Q: The target is diadenosine tetraphosphate (Ap4A) hydrolase, and the binder is a nanobody.

Target sequence: MSRCIFCDIKDNPDNIVVQNELAFAIYDKHPVSKGHILVIPKRHFDSFFEATEEEIVRLYQLINECKKIIDEQFKPSGYNVGVNVGYDAGQTVFHLHIHLIPRYKGDTTHPIGSGIRHIKD

Starting nanobody: QVQLVESGGGVVQPGRSLRLSCAASGFTLGNFNMGWYRQAPGKQRELVAYIQGDESDTRYADSVKGRFTISRDNSKNTMYLQMNSLKPEDTAVYYCARIINGLGKTLYWGQGTQVTVSS

Computed backbone of the complex, before any changes:
């Protein structure tokens, strides 16, 4: 059976940064910033709003593990955490993935409002 | 405060067995890819055994296949290397490692434990 790219990736340990019972993490192949991680449920479903409560807990736990790894390796000064749900919100792979994007001093030319408020330009 | 502490090394005769332990602190060992490496005198450090975080994949160096078994006990946050049928060639300092993949390989080492197999 042909599976989605994230379903296939979870079977190869060379891609996995860290995982738990319900979730795994990989580095984004097209990172916004150094250390950009995707945190992904093992079950295939598209939308953040379809996650079970147990899945949300496990995803959050893994985000925290990833933050510890990124803090140690890259020492960012902040983070953006977010999801794209649906095509019109920019979702291009229809398997839920939560973006953990490290931010660094001076990494934007927009010192005010460079965060989530500007995802719509 | 990631720490890895190896124990269980010693001096043994060929053909005997040893079990190495790696106690982890500062992280949940069962969530990470882990490995055992060894370094013999005058040689480079080499991978001996590898275990994926969900235990679905284990890998061994050809020189230890069938003799060594990697395992872990998540309730004790501890990884093990069972070494059977030991040979003088297995003499080395053995290191456990936490392995972070994806942007190349980042390895976090313990201090090592000496294994000496003397005839």
């Amino acid at each position: 059976m042909s599976r989605c790219i994230f379903c296939d990736i979870k079977d190869n340990p060379d891609n996995i940064v860290v995982q738990n019972e319900l979730a795994f993490a990989i580095y984004d192949k097209h990172p916004v910033s150094k250390g950009h991680i995707l945190v992904i449920p093992k079950r295939h479903f598209d939308s953040f709003f379809e996650a079970t409560e147990e899945e949300i807990v496990r995803l959050y736990q893994l985000i925290n593990e990833c933050k510890k790894i990124i803090d140690e390796q890259f020492k960012p000064s902040g983070y953006n955490v977010g999801v794209n749900v649906g095509y019109d919100a920019g979702q291009t792979v229809f398997h839920l993935h939560i973006h953990l994007i490290p931010r660094y001093k001076g990494d934007t030319t927009h010192p005010i409002g460079s965060g989530i408020r500007h995802i719509k330009d | 405060q990631v720490q890895l502490v190896e124990s269980g090394g010693g001096v043994v005769q060929p053909g005997r067995s040893l079990r190495l332990s790696c106690a982890a602190s500062g992280f949940t060992l069962g969530n990470f890819n882990m490995g055992w490496y060894r370094q013999a005198p005058g040689k480079q450090r080499e991978l001996v055994a590898y275990i994926q975080g969900d235990e679905s994949d284990t890998r061994y160096a050809d020189s230890v296949k069938g003799r060594f078994t990697i395992s872990r006990d998540n309730s004790k946050n501890t990884m093990y290397l069972q070494m059977n049928s030991l040979k003088p060639e297995d003499t080395a300092v053995y290191y456990c490692a936490r392995i972070i993949n994806g942007l190349g390989k980042t390895l976090y080492w313990g201090q090592g434990t000496q294994v000496t197999v003397s005839s």

How does this design sit on the target?

A: Every structure and binding outcome here comes from computation, with nothing measured. Numbering runs sequentially along each chain, without an antibody scheme.

In the binder's CDR1, Asn31 pairs backbones with target Gln19, Phe32 rests on target Val18, Glu65 and Ile69, and Asn33 hydrogen-bonds to the backbone of target Pro13 and Ile16. CDR2 lies against target Pro13 and Gln19, and its Arg59 forms a salt bridge with target Asp14. CDR3 reaches from that same loop to target Tyr27, Ile69, Glu72 and Phe74.

Q: Each trial alters the best nanobody so far, the template. What does T106I do?

A: Thr106 in CDR3 only grazes target Gln73. Predicted affinity falls with isoleucine. The variant has no reliable pose, and so faint an original contact does not explain the loss.

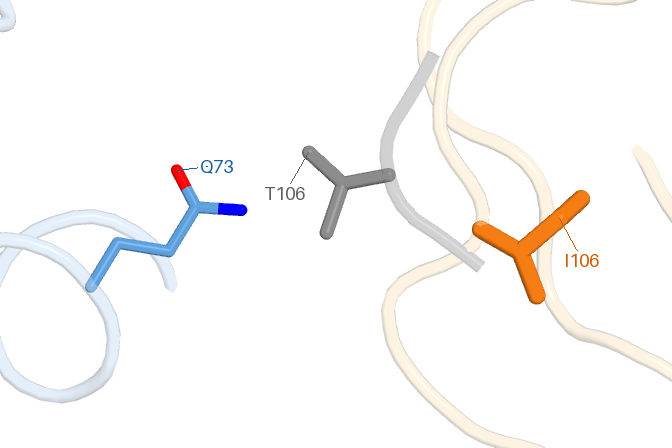
T106I is overlaid on the earlier pose near target Gln73, with the old side chain gray, the new one orange and target residues blue. The close-ups each come from a single predicted structure, whose polar contacts are dashed; some don't hold up in repeat predictions, and the text doesn't count them.

Q: What about F32R+D54E?

A: Phe32 lies on target Val18, Glu65 and Ile69, and Asp54 in CDR2 meets target Gln19. Predicted binding is reduced, and the nanobody cannot be placed with confidence. Arginine's charge may suit the valine and isoleucine poorly, though either change could be responsible.

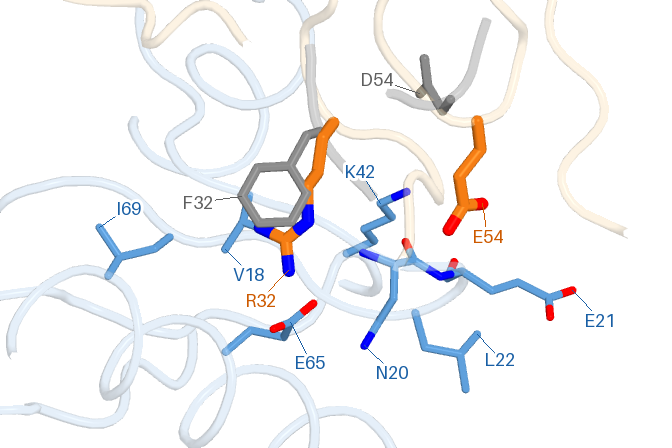
F32R+D54E is overlaid on the earlier pose near target Val18, Glu21, Lys42, Glu65 and Ile69.

Q: And D54F+T106I?

A: Asp54 touches target Gln19, and Thr106 skims target Gln73. The pair is predicted to be advantageous and becomes the template.

Phe54 spreads across target Gln19, Asn20 and Glu21, while Ile106 settles against target Gln73. Binder Gly53 gains a backbone hydrogen bond to target Gln19 and binder Glu55 a salt bridge with target Lys42, although binder Tyr50 leaves target Pro13. Since T106I alone is unfavorable, the phenylalanine probably drives the gain, by itself or together with Ile106. A broad ring can cover the backbone and carbon atoms of even polar residues.

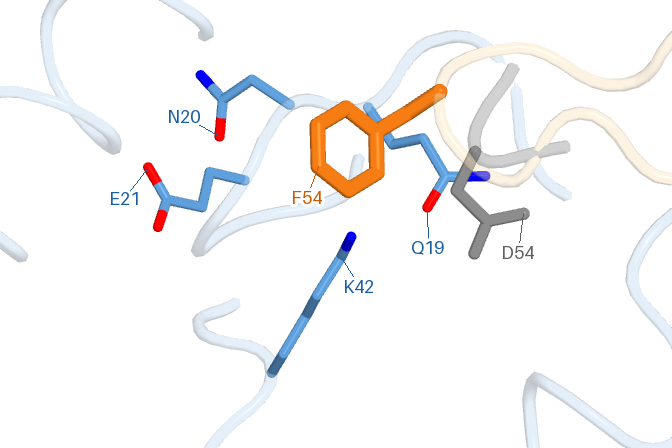
D54F is shown with target Gln19, Asn20, Glu21 and Lys42.

Q: How does G53S fare next door?

A: Gly53 bonds to target Gln19 through its backbone. Serine is predicted to be damaging, and no dependable pose emerges. Glycine may allow a loop shape that is less comfortable with a side chain attached.

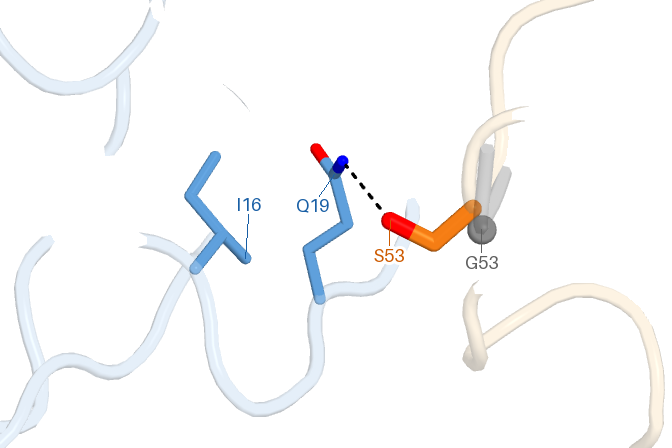
G53S is shown with target Ile16 and Gln19.

Q: What happens with G53S+D57K?

A: Gly53 has that bond to target Gln19, whereas Asp57, also in CDR2, has no lasting contact. Predicted affinity falls.

Ser53 keeps the backbone bond and adds another hydrogen bond to target Gln19, and Lys57 just brushes target Asp11. Binder Asn33 gains a bond to the backbone of target Pro13, but binder Glu55 loses its salt bridge with target Lys42. The new bonds may not repay the cost of adjusting the loop.

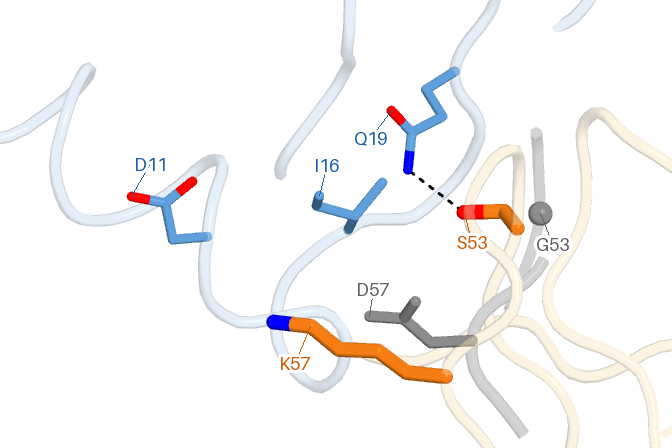
G53S+D57K is shown with target Asp11, Ile16 and Gln19.

Q: And F32Y+G53S?

A: In this template Phe32 contacts target Val18 and Ile69, and Gly53 bonds to target Gln19. The combination reduces predicted binding.

Tyr32 keeps the ring contacts and hydrogen-bonds to target Glu65, and Ser53 again adds a bond to target Gln19. However, the salt bridges from binder Glu55 to target Lys42 and binder Arg98 to target Glu72 disappear. Serine is the likelier culprit, given its result alone.

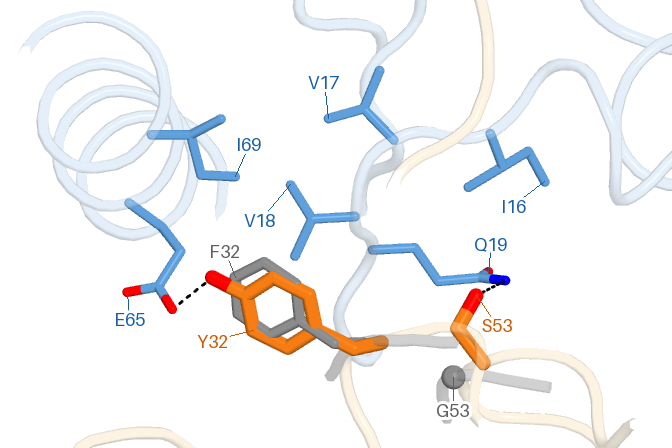
F32Y+G53S is shown with target Val18, Gln19, Glu65 and Ile69.

Q: What does F32Y+N101K do?

A: Phe32 sits on target Val18 and Ile69, and Asn101 in CDR3 lies against target Asp14. Predicted affinity rises, and both changes enter the template.

Tyr32 again bonds to target Glu65, while Lys101 rests on target Asp14. Binder Tyr50 gains a hydrogen bond to that aspartate, and binder Ile100 reaches target Val17. The same salt bridges vanish as in the previous trial, so they appear dispensable. Tyrosine plausibly suits a greasy patch with an acidic edge, and lysine may complement the aspartate's charge, though no salt bridge appears between them. Neither change can take sole credit.

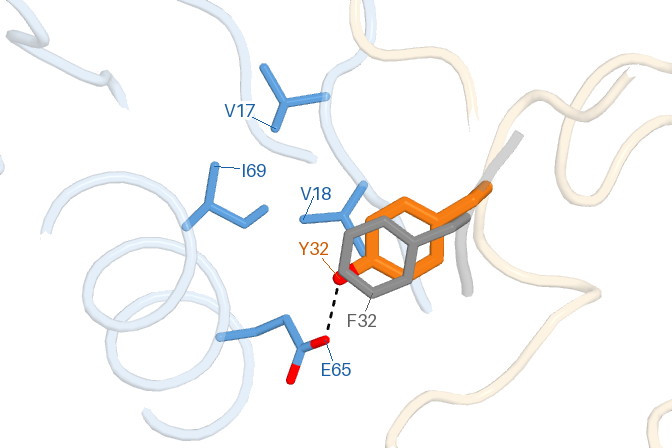
F32Y is shown with target Val17, Val18, Glu65 and Ile69.

Q: What about Y108D?

A: Tyr108 in CDR3 leans on target Glu72 and hydrogen-bonds to it. Predicted binding is improved, making this the new template.

Asp108 has no persistent target contact, and the nanobody shifts. Binder Lys101 and Gly102 now form backbone-to-backbone hydrogen bonds with target Asp14. Binder Ile100 trades target Ile69 for Asn15, while binder Leu103 and Ile106 lose their packing against target Phe74 and Gln73, respectively. Removing the ring, or placing a negative charge near target Glu72, may let CDR3 settle closer to the target's Asp14 loop.

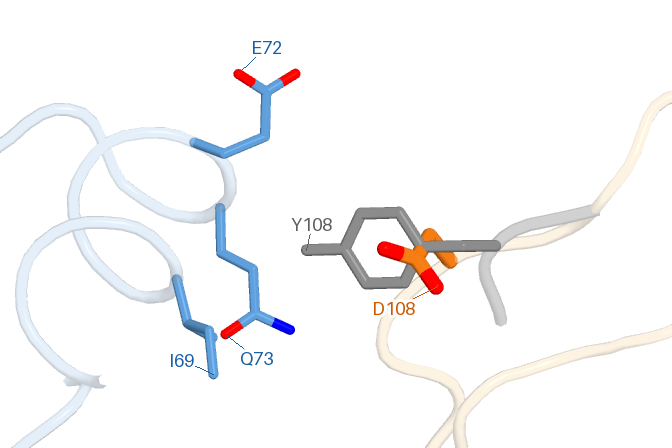
Y108D is shown with target Ile69, Glu72 and Gln73.

Q: How does N31S+Y50R compare?

A: Asn31 lies against target Gln19 and bonds to its backbone, while Tyr50 in CDR2 touches and hydrogen-bonds to target Asp14. Predicted affinity falls sharply, leaving no trustworthy pose. Arginine might crowd a site that already has binder Arg59 and Lys101 nearby, but its effect cannot be separated from the serine's.

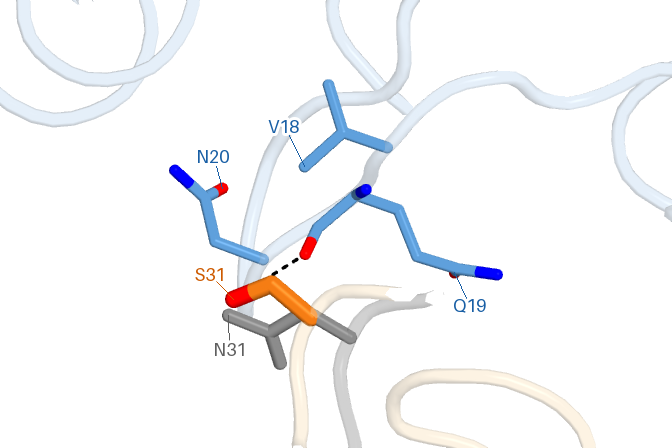
N31S is shown with target Val18, Gln19 and Asn20.

Q: And Y32F+K101F?

A: Tyr32 covers target Val18 and Ile69 and bonds to target Glu65, and Lys101 pairs backbones with target Asp14. Together the changes are predicted to be damaging.

Phe32 contacts target Val17, Val18 and Ile69 but lacks the hydroxyl for the glutamate. Phe101 keeps the backbone bond and rests on target Asp14, while binder Tyr50 loses its packing there. The missing hydroxyl, the missing positive charge or both could account for the loss.

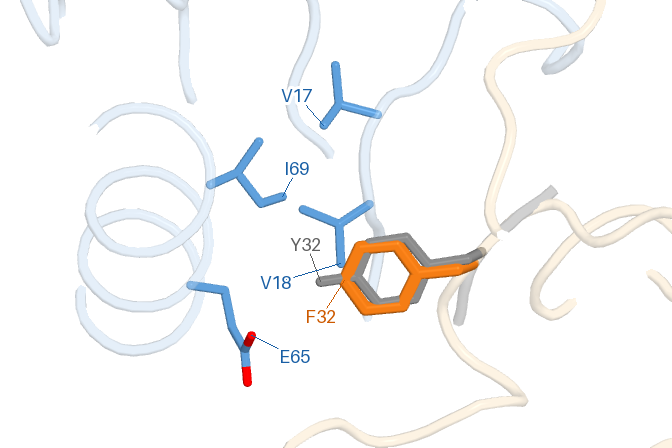
Y32F is shown with target Val17, Val18, Glu65 and Ile69.

Q: What comes of T28Y+Q52K?

A: Thr28 in CDR1 makes no consistent contact, while Gln52 in CDR2 sits on target Pro13 and hydrogen-bonds to target Asp14. Predicted binding is greatly reduced, and the pose becomes uncertain. Lysine may fail to reproduce glutamine's fit despite its attractive charge, although the new tyrosine could also disturb CDR1.

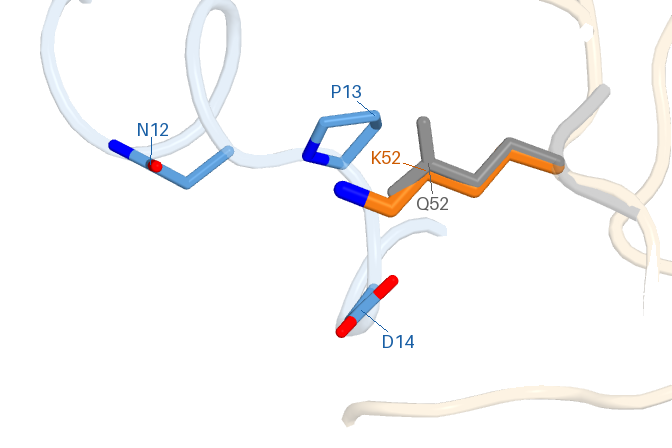
Q52K is overlaid on the earlier pose near target Asn12, Pro13 and Asp14.

Q: What about N31S+F54Q?

A: Asn31 bonds to and lies against target Gln19, and Phe54 spans target Gln19, Asn20 and Glu21. This pair lowers predicted affinity.

Ser31 preserves the hydrogen bonds but loses the packing, and Gln54 reaches only target Gln19 and Asn20. Both positions seem to cover less of the target, which may explain the decline.

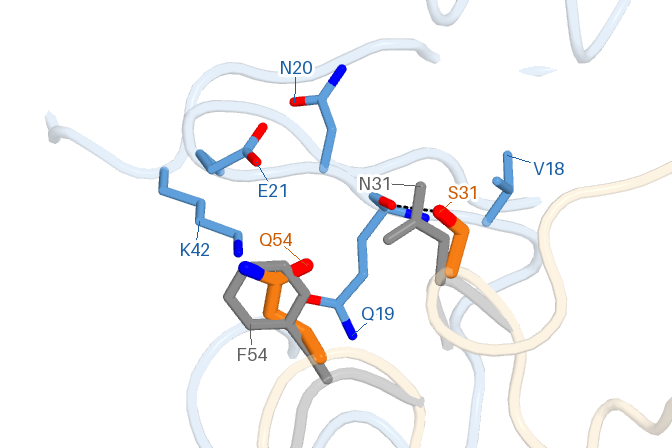
N31S+F54Q is shown with target Val18, Gln19, Asn20, Glu21 and Lys42.

Q: And I100V?

A: Ile100 in CDR3 touches target Asn15, Val17 and Tyr27. Valine is predicted to be tolerated, with binding about unchanged, and the template keeps isoleucine.

Val100 holds target Asn15 and Val17 but no longer reaches Tyr27, while binder Leu103 picks up target Asn15. The lost contact is apparently minor or compensated.

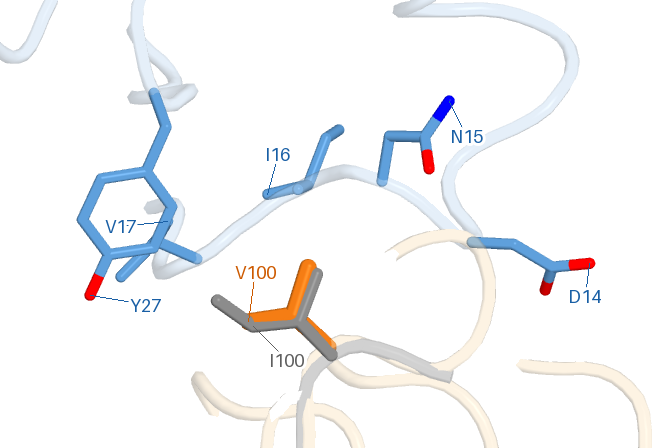
I100V is shown with target Asn15, Val17 and Tyr27.

Q: What does F54G+I106L do?

A: Phe54 covers target Gln19 through Glu21, and Ile106 now only skims target Gln73. The pair is predicted to be severely damaging.

Gly54 hardly reaches target Gln19, and the pose moves. Binder Leu106 and Leu103 meet target Gln73 and Phe74, respectively, and binder Lys101 leans on target Asp14. Meanwhile binder Asn33 loses its bond to target Pro13, and binder Tyr50's packing and Gln52's bond to target Asp14 disappear. The added CDR3 contacts probably cannot replace the ring and the grip on that loop.

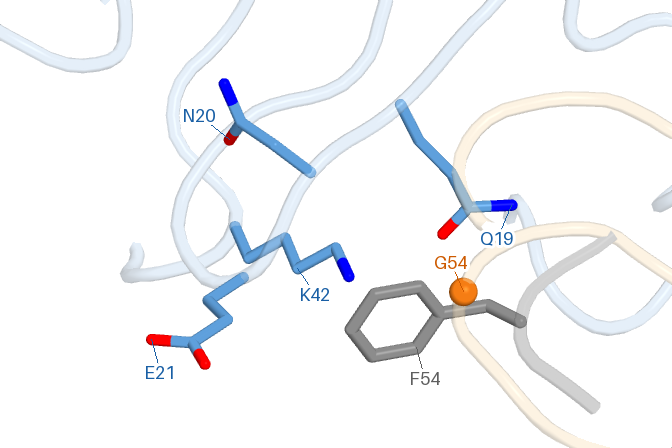
F54G is shown with target Gln19, Asn20, Glu21 and Lys42.

Q: How about R59Y+L107S?

A: Arg59 forms the salt bridge with target Asp14, and Leu107 in CDR3 rests on target Ile69. There is a large fall in predicted affinity, with no convincing pose. Removing a charge pair and a hydrophobic contact at once is a plausible cause, but their shares are unknown.

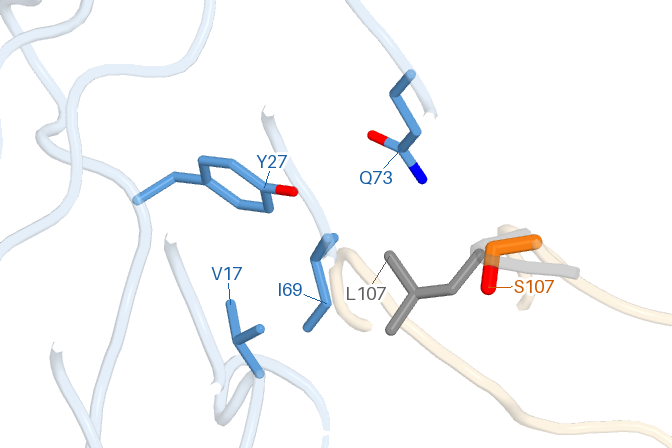
L107S is shown with target Val17, Tyr27, Ile69 and Gln73.

Q: And Y32F+F54D?

A: Tyr32 touches target Val18 and Ile69 and bonds to target Glu65, while Phe54 lies along target Gln19 through Glu21. Restoring both starting residues reduces predicted binding.

Phe32 contacts target Val17, Val18, Glu65 and Ile69 without the hydrogen bond. Asp54 merely grazes target Pro13 and Gln19, and binder Gly53 loses its bond to that glutamine. This suggests that the ring at binder position 54 both covers surface and helps seat CDR2, though the lost hydroxyl may contribute.

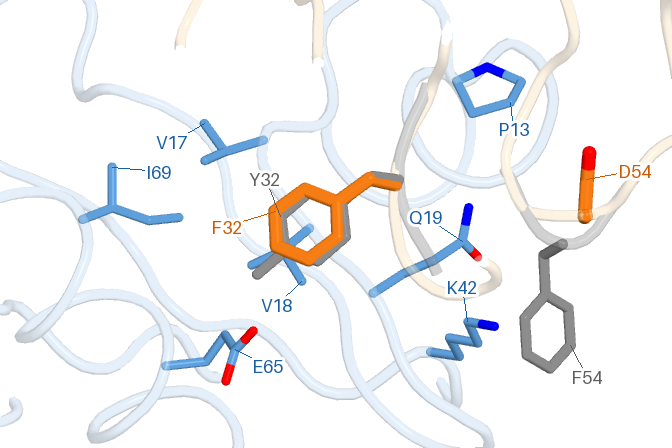
Y32F+F54D is shown with target Pro13, Val18, Gln19, Glu65 and Ile69.

Q: What happens with Y32F+F54G?

A: Again Tyr32 starts on target Val18, Glu65 and Ile69, and Phe54 on target Gln19 through Glu21. Predicted affinity falls steeply.

Phe32 makes the same contacts as in the previous trial, and Gly54 scarcely meets target Gln19. The two variants differ only at binder position 54, so glycine appears costlier than aspartate, perhaps because it loosens the loop as well as uncovering the target.

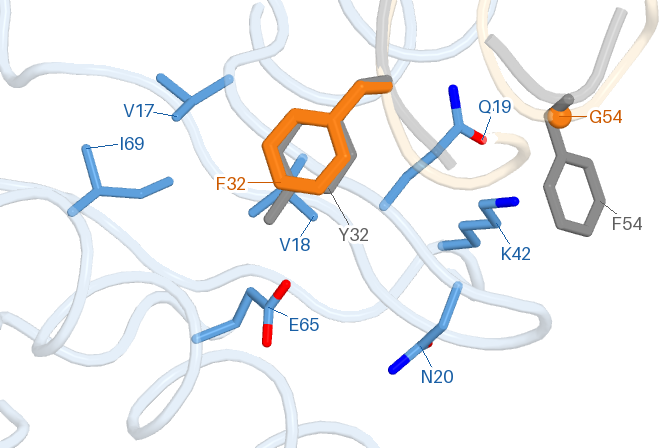
Y32F+F54G is shown with target Val18, Gln19, Asn20, Glu65 and Ile69.

Q: Which design is best overall?

A: It carries F32Y+D54F+N101K+T106I+Y108D. Its predicted binding is greatly improved over the start, with moderate confidence in the modelled interface.

Final nanobody: QVQLVESGGGVVQPGRSLRLSCAASGFTLGNYNMGWYRQAPGKQRELVAYIQGFESDTRYADSVKGRFTISRDNSKNTMYLQMNSLKPEDTAVYYCARIIKGLGKILDWGQGTQVTVSS

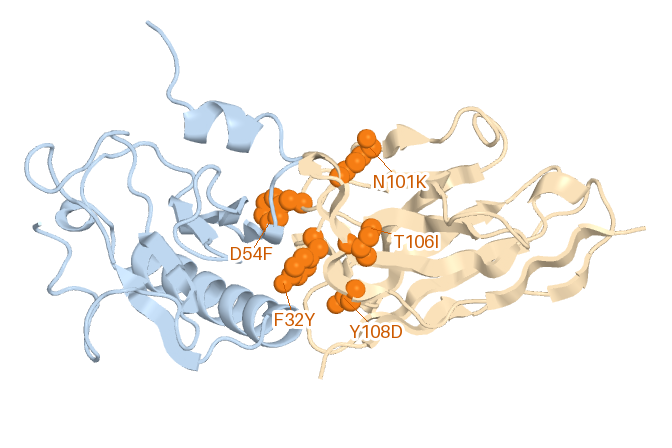
The whole final complex shows the target in pale blue and the binder in pale orange, with side chains that differ from the start as orange spheres.

Q: So what does this target want from a binder?

A: The predictions favor aromatic rings at binder positions 32 and 54: tyrosine on target Val18 and Ile69 with its hydroxyl toward Glu65, and phenylalanine across target Gln19 through Glu21. Binder Asn31 and Gly53 hold target Gln19 through backbone hydrogen bonds.

They also favor surrounding target Asp14 with hydrogen bonds from binder Tyr50 and Gln52, the positive charge of Arg59, and the backbones of Lys101 and Gly102, while binder Asn33 bonds to the same loop. Binder position 100 accepts isoleucine or valine, and hydrophobic Leu107 covers target Ile69. At binder position 108, aspartate is preferred to tyrosine even though it gives up a contact.

The predictions disfavor serine at binder position 53, and variants with glycine or polar residues at 54, phenylalanine in place of Tyr32, positive residues at 50 or 52, or the joint loss of Arg59 and Leu107. Most of that evidence comes from paired changes, so it supports the combinations more firmly than any single residue.